# Nanobody recognition of a bacterial cytoplasmic protein

The target is a bacterial cytoplasmic protein, or possibly one domain of it.

Target sequence: MTKNDILIRLRYALNITDLALVDIFALGGRPMKVDAIRPLFLKEGEPGYRECDGPTLGSFLQGLVVSRRGPRDGRAGKDSQPADSGKTFAAPPSWQSDPSNNDVLKALRIALQLKDSDIAFFLQSAGMPVTISEINALFRKEGHPKYQQCGDQFLRNLLVGMTKKYRA

Starting nanobody, numbered sequentially along the chain: QLQLVESGGGLVQPGGSLRLSCEASGFTFSTYVMYWYRQAPGKQRELVAFITPSGSTDYADSVKGRFTISRDNAKNTVYLQMNSLRPEDTAIYYCVTNSVPARKYVFYWGKGTPVTVSS

Computed backbone of the complex, before any changes:
């Protein structure tokens, strides 16, 4: 699954307008006009297609978090000091270079405030029942003994389940 | 090169008003999020407000209802209208924007404009 496929599926599942895309990318530190954004949401082989690279997907993920949670909420959470500094949400380093499918899951969890039960529901809706333990393994830090890499099929099915829920 | 120049600060009595301006250059202003931050003496910098390219805004709880951020893309300028000013609003106010020029989020800060609210 390409980075463009992830963008296309996320835009569809969340019903994101062109104006919202402009704001998302700007909030993520990649200000672009709509004419530069639309090519990222085309399929390979379509006229005007432009390949999405790692940093561009990362800016989308950060912008999505900031647009849904506000710049202060993202850093007040789990692993940071209580924030009265006014700093913008800082994405993990991997989002700024080459986000993994695990990074995409984490961004969606933060932006949409998903519980483990929500994720399980989406996977069940797509015909891929998973345990809470399997879900927790995807959110472990890389290097943890129980860490599991998120595969393309898992992410695809999550996006299918989200689409069924949010566009029903 | 990216430049942000604030103006409009000064001394004002409690309950008064000021309008800050920030003139931007060196980038396509209309596509950037613009922020106002402030730093009181001995305190950390804090977000006051931001405005997106589409015109969406957000405010710190401490200034909601008193401050209004706006932008004029034709003049490459962002504004902060500050009403019902209080002594705790005393700070240096900074115009800010961000981008990812080298795979790291970088905040670009103006020099700041001082605001003093005192009787």
């Amino acid at each position: 699954m390409t980075k463009n496929d992830i963008l296309i599926r996320l835009r569809y599942a969340l019903n994101i307008t062109d104006l919202a895309l402009v704001d998302i990318f700007a909030l993520g530190g990649r200000p672009m006009k709509v004419d530069a954004i639309r090519p990222l949401f085309l399929k390979e082989g379509e006229p005007g297609y432009r390949e999405c690279d790692g940093p561009t997907l990362g800016s989308f993920l950060q912008g999505l978090v900031v647009s849904r949670r506000g710049p202060r909420d993202g850093r007040a959470g789990k692993d940071s000091q209580p924030a009265d500094s006014g700093k913008t949400f800082a994405a993990p380093p991997s989002w700024q270079s080459d986000p993994s499918n695990n990074d995409v899951l984490k961004a969606l969890r933060i932006a949409l405030q998903l519980k483990d039960s929500d994720i399980a529901f989406f996977l069940q809706s797509a015909g891929m029942p998973v345990t809470i333990s399997e879900i927790n393994a995807l959110f472990r830090k890389e290097g943890h003994p129980k860490y599991q890499q998120c595969g393309d099929q898992f992410l695809r099915n999550l996006l299918v389940g989200m689409t069924k829920k949010y566009r029903a | 090169q990216l430049q942000l120049v604030e103006s409009g600060g000064g001394l004002v009595q409690p309950g008064g008003s000021l309008r800050l301006s920030c003139e931007a250059s060196g980038f396509t202003f209309s596509t950037y999020v613009m922020y106002w931050y402030r730093q009181a003496p001995g305190k950390q910098r804090e977000l006051v407000a931001f405005i997106t390219p589409s015109g969406s805004t957000d405010y710190a709880d401490s200034v909601k209802g008193r401050f209004t951020i706006s932008r004029d893309n034709a003049k490459n300028t962002v504004y902060l209208q500050m009403n019902s000013l209080r002594p705790e609003d005393t700070a240096i106010y900074y115009c800010v924007t961000n981008s990812v020029p080298a795979r790291k989020y970088v905040f670009y800060w103006g020099k700041g404009t001082p605001v003093t609210v005192s009787s």

All structures and mutational effects described here are computed predictions about the interface, not measurements.

## 1. Y35H/D58S

Y35H/D58S gives a large predicted loss against the starting nanobody, which serves as the template. Binder Tyr35 in CDR1 only grazes target Leu27 and Thr88, as Asp58 in CDR2 does target Gly70 and Pro71. The mutant cannot be placed reliably on the target, a result these light contacts do not explain.

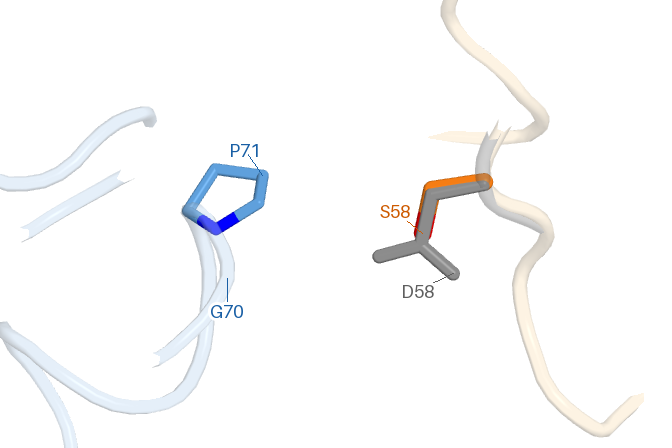
D58S on the template's pose near target Gly70 and Pro71, with the old side chain gray, the new one orange and target residues blue. These views use one predicted model apiece and draw its polar contacts as dashes; the description keeps to bonds found in a majority of the models.

## 2. T52K/V100Q

The predicted loss for T52K/V100Q is also large. Binder Thr52 in CDR2 hydrogen-bonds to target Asp23 and rests against Leu27, while Val100 in CDR3 pairs backbone to backbone with target Gly29. Lysine could complement the aspartate's charge but may be too long here, although the mutant's uncertain pose leaves this open.

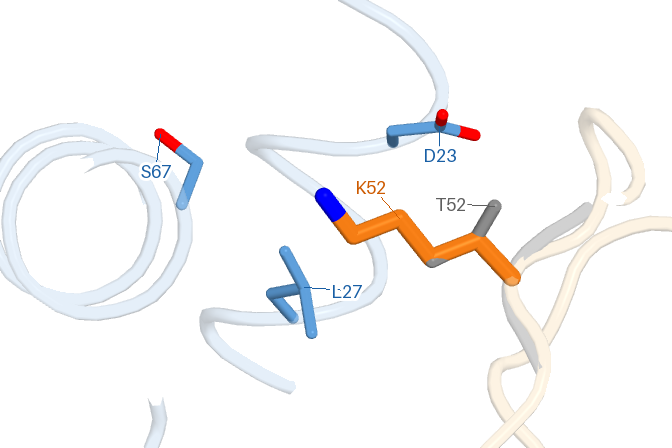
T52K on the template's pose, with target Asp23, Leu27 and Ser67.

## 3. P53S/Y105L

P53S/Y105L brings a large predicted loss, with no dependable binding mode. In the template, CDR2 Pro53 lies against helical target residues Val22, Asp23 and Ala26. CDR3 Tyr105 covers target Gly28, Gly29 and Gln96 and hydrogen-bonds to Gln62. Giving up either proline's rigid ring or tyrosine's polar aromatic one could be responsible.

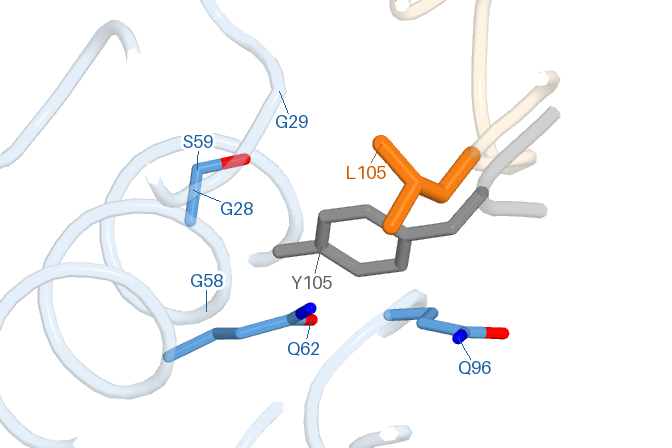
Y105L on the template's pose, among target Gly28, Gly29, Gln62 and Gln96.

## 4. V33W/Y35Q

A large predicted loss follows the CDR1 pair V33W/Y35Q. Binder Val33 makes nonpolar contact with target Ala26 and Leu27, whereas Tyr35 is peripheral. No reliable complex emerges. Tryptophan may be too bulky against the target helix, but its effect cannot be separated from that of Y35Q.

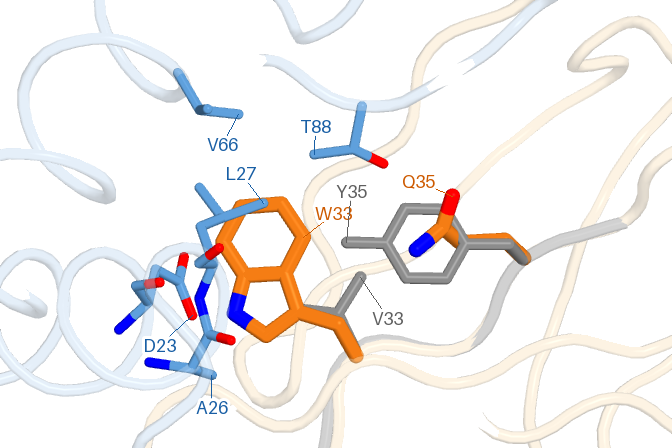
V33W/Y35Q on the template's pose, with target Ala26, Leu27 and Thr88.

## 5. V100I/R103Y

V100I/R103Y leaves predicted binding essentially unchanged and is not retained. Binder Ile100 preserves the backbone hydrogen bond to target Gly29. In CDR3, Tyr103 keeps arginine's contact with target Pro55 and also reaches Gln96 and Ser97, while binder Phe50 loses its packing against target Leu27. These changes may offset each other.

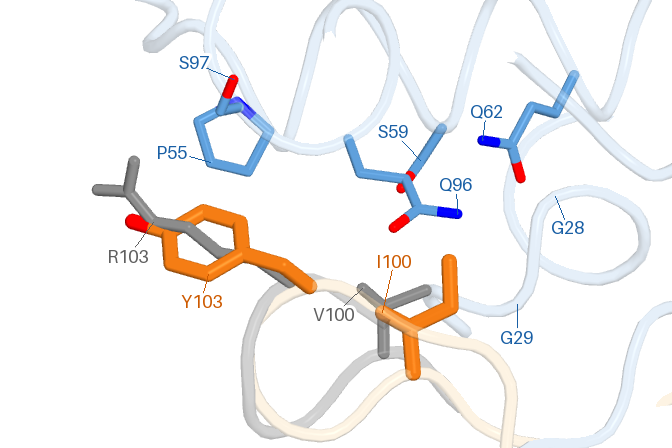
V100I/R103Y beside target Gly29, Pro55, Gln96 and Ser97.

## 6. S54Y/V100F

With S54Y/V100F, the predicted loss is large and the pose unresolved. Binder Ser54 in CDR2 hydrogen-bonds to target Asp23 through both backbone and side chain, an arrangement that tyrosine's distant hydroxyl is unlikely to reproduce. The added bulk of binder Phe100 near target Gly29 may also contribute.

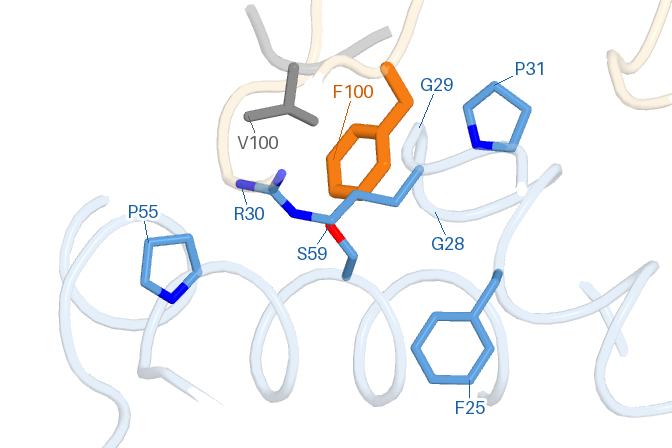
V100F on the template's pose, near target Gly28, Gly29, Arg30 and Pro31.

## 7. V33I/Y105S

V33I/Y105S incurs a large predicted loss. Isoleucine adds a carbon where binder Val33 already meets target Ala26 and Leu27, and serine is probably too short to replace binder Tyr105 against target Gln62 and Gln96. The modelled complex is unreliable, and neither mutation can be singled out.

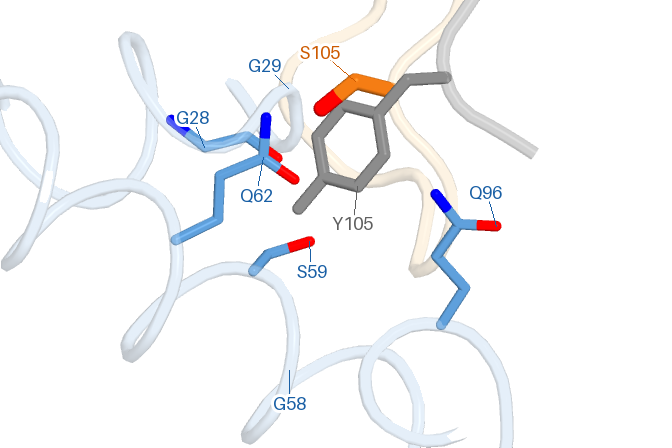
Y105S on the template's pose, with target Gly28, Gly29, Gln62 and Gln96.

## 8. A102G/Y105H

A102G/Y105H yields a predicted gain and becomes the template. Binder Ala102 in CDR3 has no persistent target contact, but Gly102 forms a backbone hydrogen bond to target Arg30. Binder His105 gives up the bond to target Gln62 and only skims Gly28, Gly29 and Gln96. The pose shifts, and binder Ser54 now meets target Leu19. A more flexible backbone and a smaller ring may together let the loop settle differently.

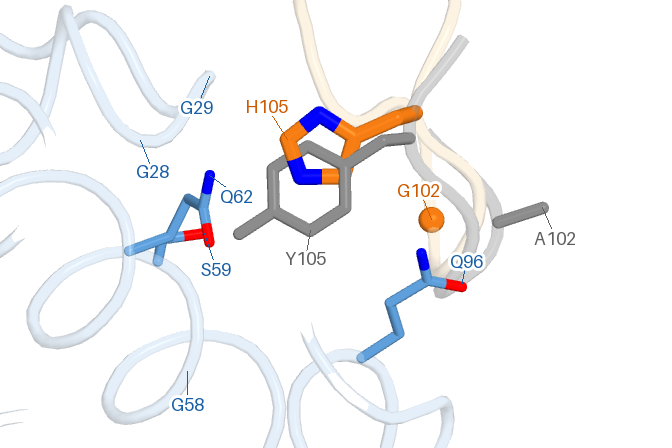
A102G/Y105H with target Gly28, Gly29, Gln62 and Gln96.

## 9. N98A/H105Y

Against the new template, N98A/H105Y shows a large predicted loss and no well-defined pose. Binder Asn98 in CDR3 lightly touches target Ala26, Leu27 and Gly29. Since the starting nanobody accommodates Tyr105, suspicion falls on Ala98, though tyrosine may also fit less well once Gly102 is present.

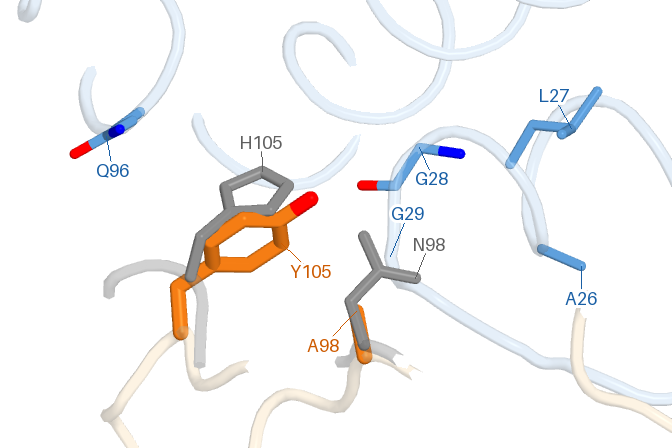
N98A/H105Y on the template's pose, near target Ala26, Leu27, Gly29 and Gln96.

## 10. T31Y/T52Y

T31Y/T52Y produces a large predicted loss. Binder Thr31 in CDR1 leans on target Lys33, and binder Thr52 hydrogen-bonds to target Asp23 beside Leu27. The mutant's placement is uncertain, but a second failure involving a larger residue at binder position 52 suggests limited room there.

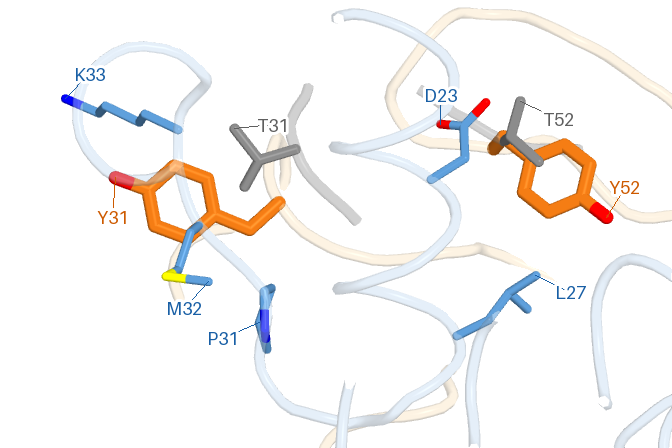
T31Y/T52Y with target Asp23, Leu27, Pro31 and Lys33.

## 11. Y32N/V100G

Y32N/V100G is predicted to be about neutral, so the template stands. In CDR1, Asn32 contacts target Pro31 as tyrosine does. The pose shifts, and binder Gly100 loses the backbone bond to target Gly29, merely brushing it and Pro31. In this combination, both the ring and that bond appear dispensable.

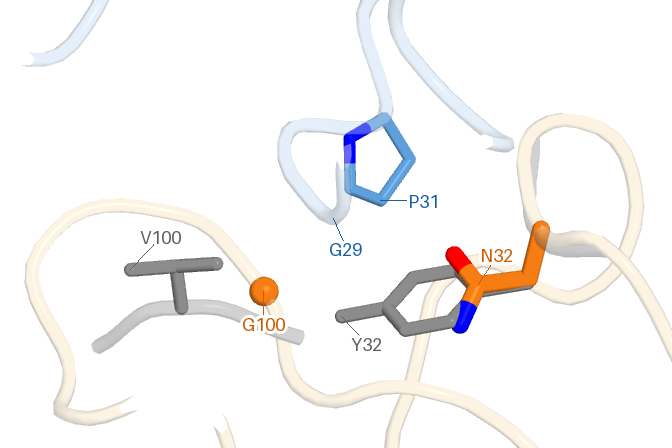
Y32N/V100G near target Gly29 and Pro31, with the template laid onto the mutant's pose.

## 12. V100W/R103Y

V100W/R103Y results in a predicted loss. Binder Trp100 keeps the backbone bond to target Gly29 and spreads onto Gly28, Gly58, Ser59 and Gln96. Binder Tyr103 stays on target Pro55, but Ser54 parts from target Leu19. R103Y is tolerated alongside Ile100 on the earlier template, so tryptophan's bulk is the likelier cost, despite its wider contact.

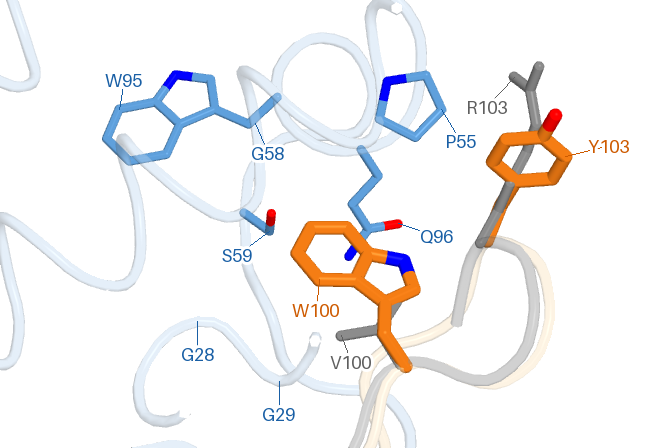
V100W/R103Y among target Gly29, Pro55, Ser59 and Gln96.

## 13. T52Q/V100N

For T52Q/V100N, a large loss is predicted, and no convincing complex forms. The mutations replace binder Thr52, bonded to target Asp23, and Val100, bonded to target Gly29. Because binder position 100 accepts both isoleucine and glycine, losing threonine's compact hydroxyl-bearing side chain is the more plausible cause.

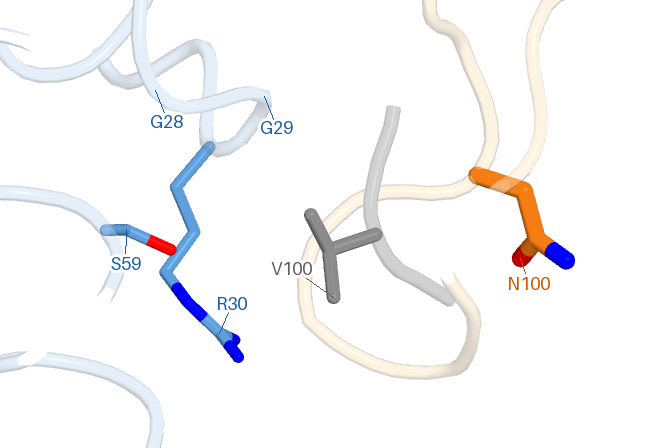
V100N on the template's pose, beside target Gly28, Gly29, Arg30 and Ser59.

## 14. N98L/R103Y

N98L/R103Y suffers a large predicted loss, leaving the binding mode in doubt. Binder Tyr103 preserves arginine's contact with target Pro55 in other mutants, which points toward Leu98. Leucine resembles asparagine in size but offers no polar group to the target backbone around Ala26, Leu27 and Gly29.

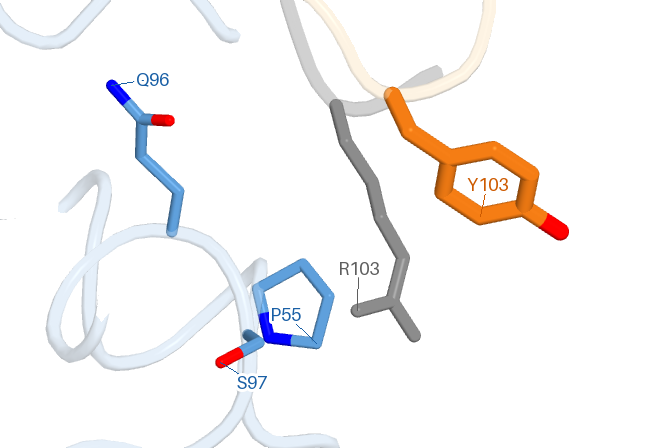
R103Y with target Pro55, Gln96 and Ser97.

## 15. N98S/R103V

A large predicted loss also accompanies N98S/R103V. Both binder side chains shorten, which may withdraw position 98 from target Ala26, Leu27 and Gly29, and position 103 from target Pro55. The pose is too uncertain to confirm either effect.

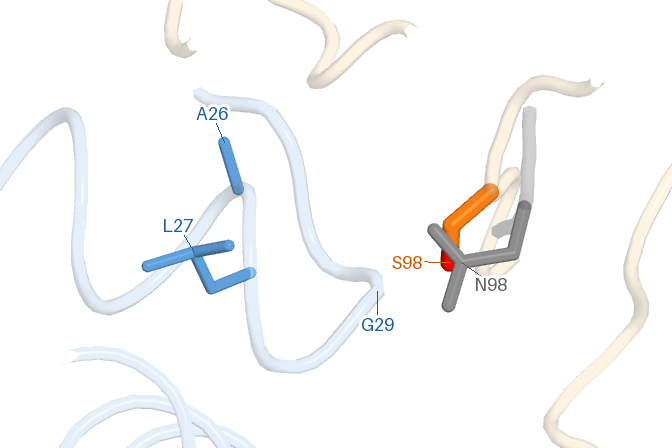
N98S on the template's pose, near target Ala26, Leu27 and Gly29.

## 16. N98A/H105L

N98A/H105L leads to a large predicted loss without a settled pose. Both mutations remove binder hydrogen-bonding groups near target Gly29. The template's faint contacts here explain little, but the repeated losses suggest that binder position 98 is sensitive.

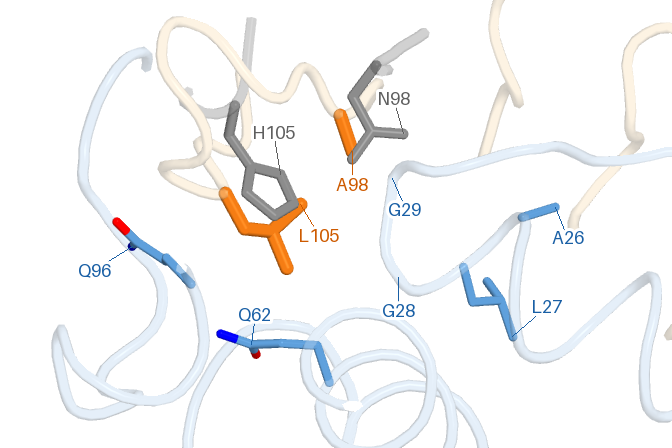
N98A/H105L with target Ala26, Gly29, Gln62 and Gln96.

## 17. Y35R/S99Y

The outcome of Y35R/S99Y is a large predicted loss. Binder Tyr35 scarcely reaches target Leu27, and Ser99 in CDR3 only grazes target Gly29, so direct contacts do not explain why the mutant lacks a credible pose. Tyr35 might instead support the nanobody's own loops.

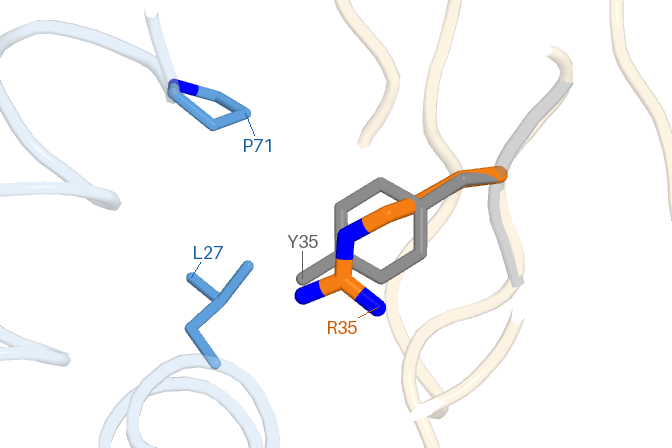
Y35R on the template's pose, with target Leu27 and Pro71.

## 18. N98Y/G102D

N98Y/G102D delivers a large predicted gain and is retained. Where asparagine makes only glancing contact, binder Tyr98 lies against target Gly29 and hydrogen-bonds to Gln62. The pose shifts, and binder His105 gains a hydrogen bond to target Gln96. Meanwhile, binder Asp102 loses glycine's bond to target Arg30 and finds no lasting partner, and binder Ser54 leaves target Leu19.

Tyrosine plausibly suits this site because its flat ring can approach a glycine closely while its hydroxyl reaches the glutamine amide. Neither mutation is tested alone, however, and Asp102 could help by reshaping the loop.

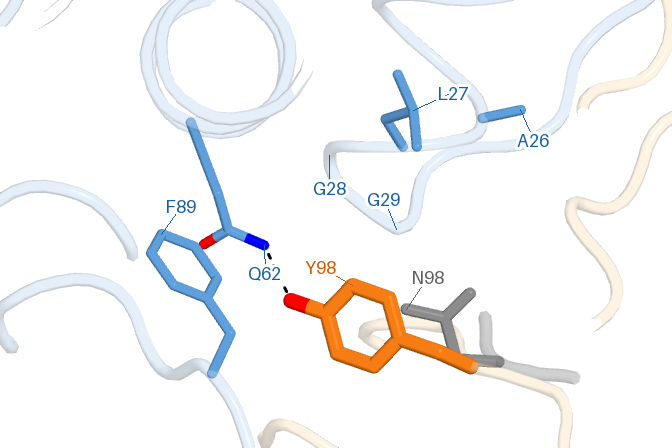
N98Y among target Ala26, Leu27, Gly29 and Gln62.

## The final design and the target's preferences

The best design is N98Y/A102D/Y105H relative to the starting nanobody, a large predicted gain with a confidently modelled interface.

Final sequence: QLQLVESGGGLVQPGGSLRLSCEASGFTFSTYVMYWYRQAPGKQRELVAFITPSGSTDYADSVKGRFTISRDNAKNTVYLQMNSLRPEDTAIYYCVTYSVPDRKHVFYWGKGTPVTVSS

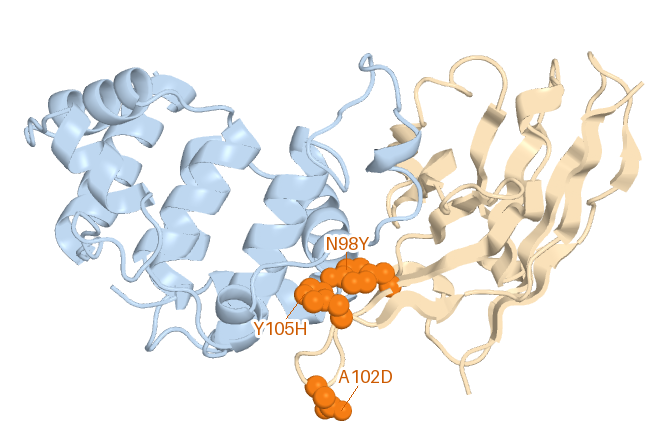
The final complex, with the target pale blue, the binder pale orange and the side chains of N98Y/A102D/Y105H as orange spheres.

The predictions favor compact binder residues against the target helix bearing Asp23, Ala26 and Leu27. Binder Thr52 and Ser54 supply short hydroxyl side chains to the aspartate, while Val33, Pro53 and the neighboring ring of Phe50 provide nonpolar packing. Binder Thr31 and Tyr32 cover the target loop around Pro31, and binder Leu47 and Phe107 meet target Pro71 and Thr88, respectively.

In CDR3, the predictions favor polar aromatic residues that reach the target's glutamines: Tyr98 for Gln62 and His105 for Gln96, modelled together with Asp102. A modest side chain such as valine suffices at binder position 100, whose hydrogen bond uses the backbone, and either arginine or tyrosine at 103 can cover target Pro55.

The predictions disfavor enlarging binder positions 33, 52 and 54, replacing Tyr35, and placing large aromatics at 100, alanine, serine or leucine at 98, or leucine or serine at 105. Each of these cautions is inferred from paired mutations.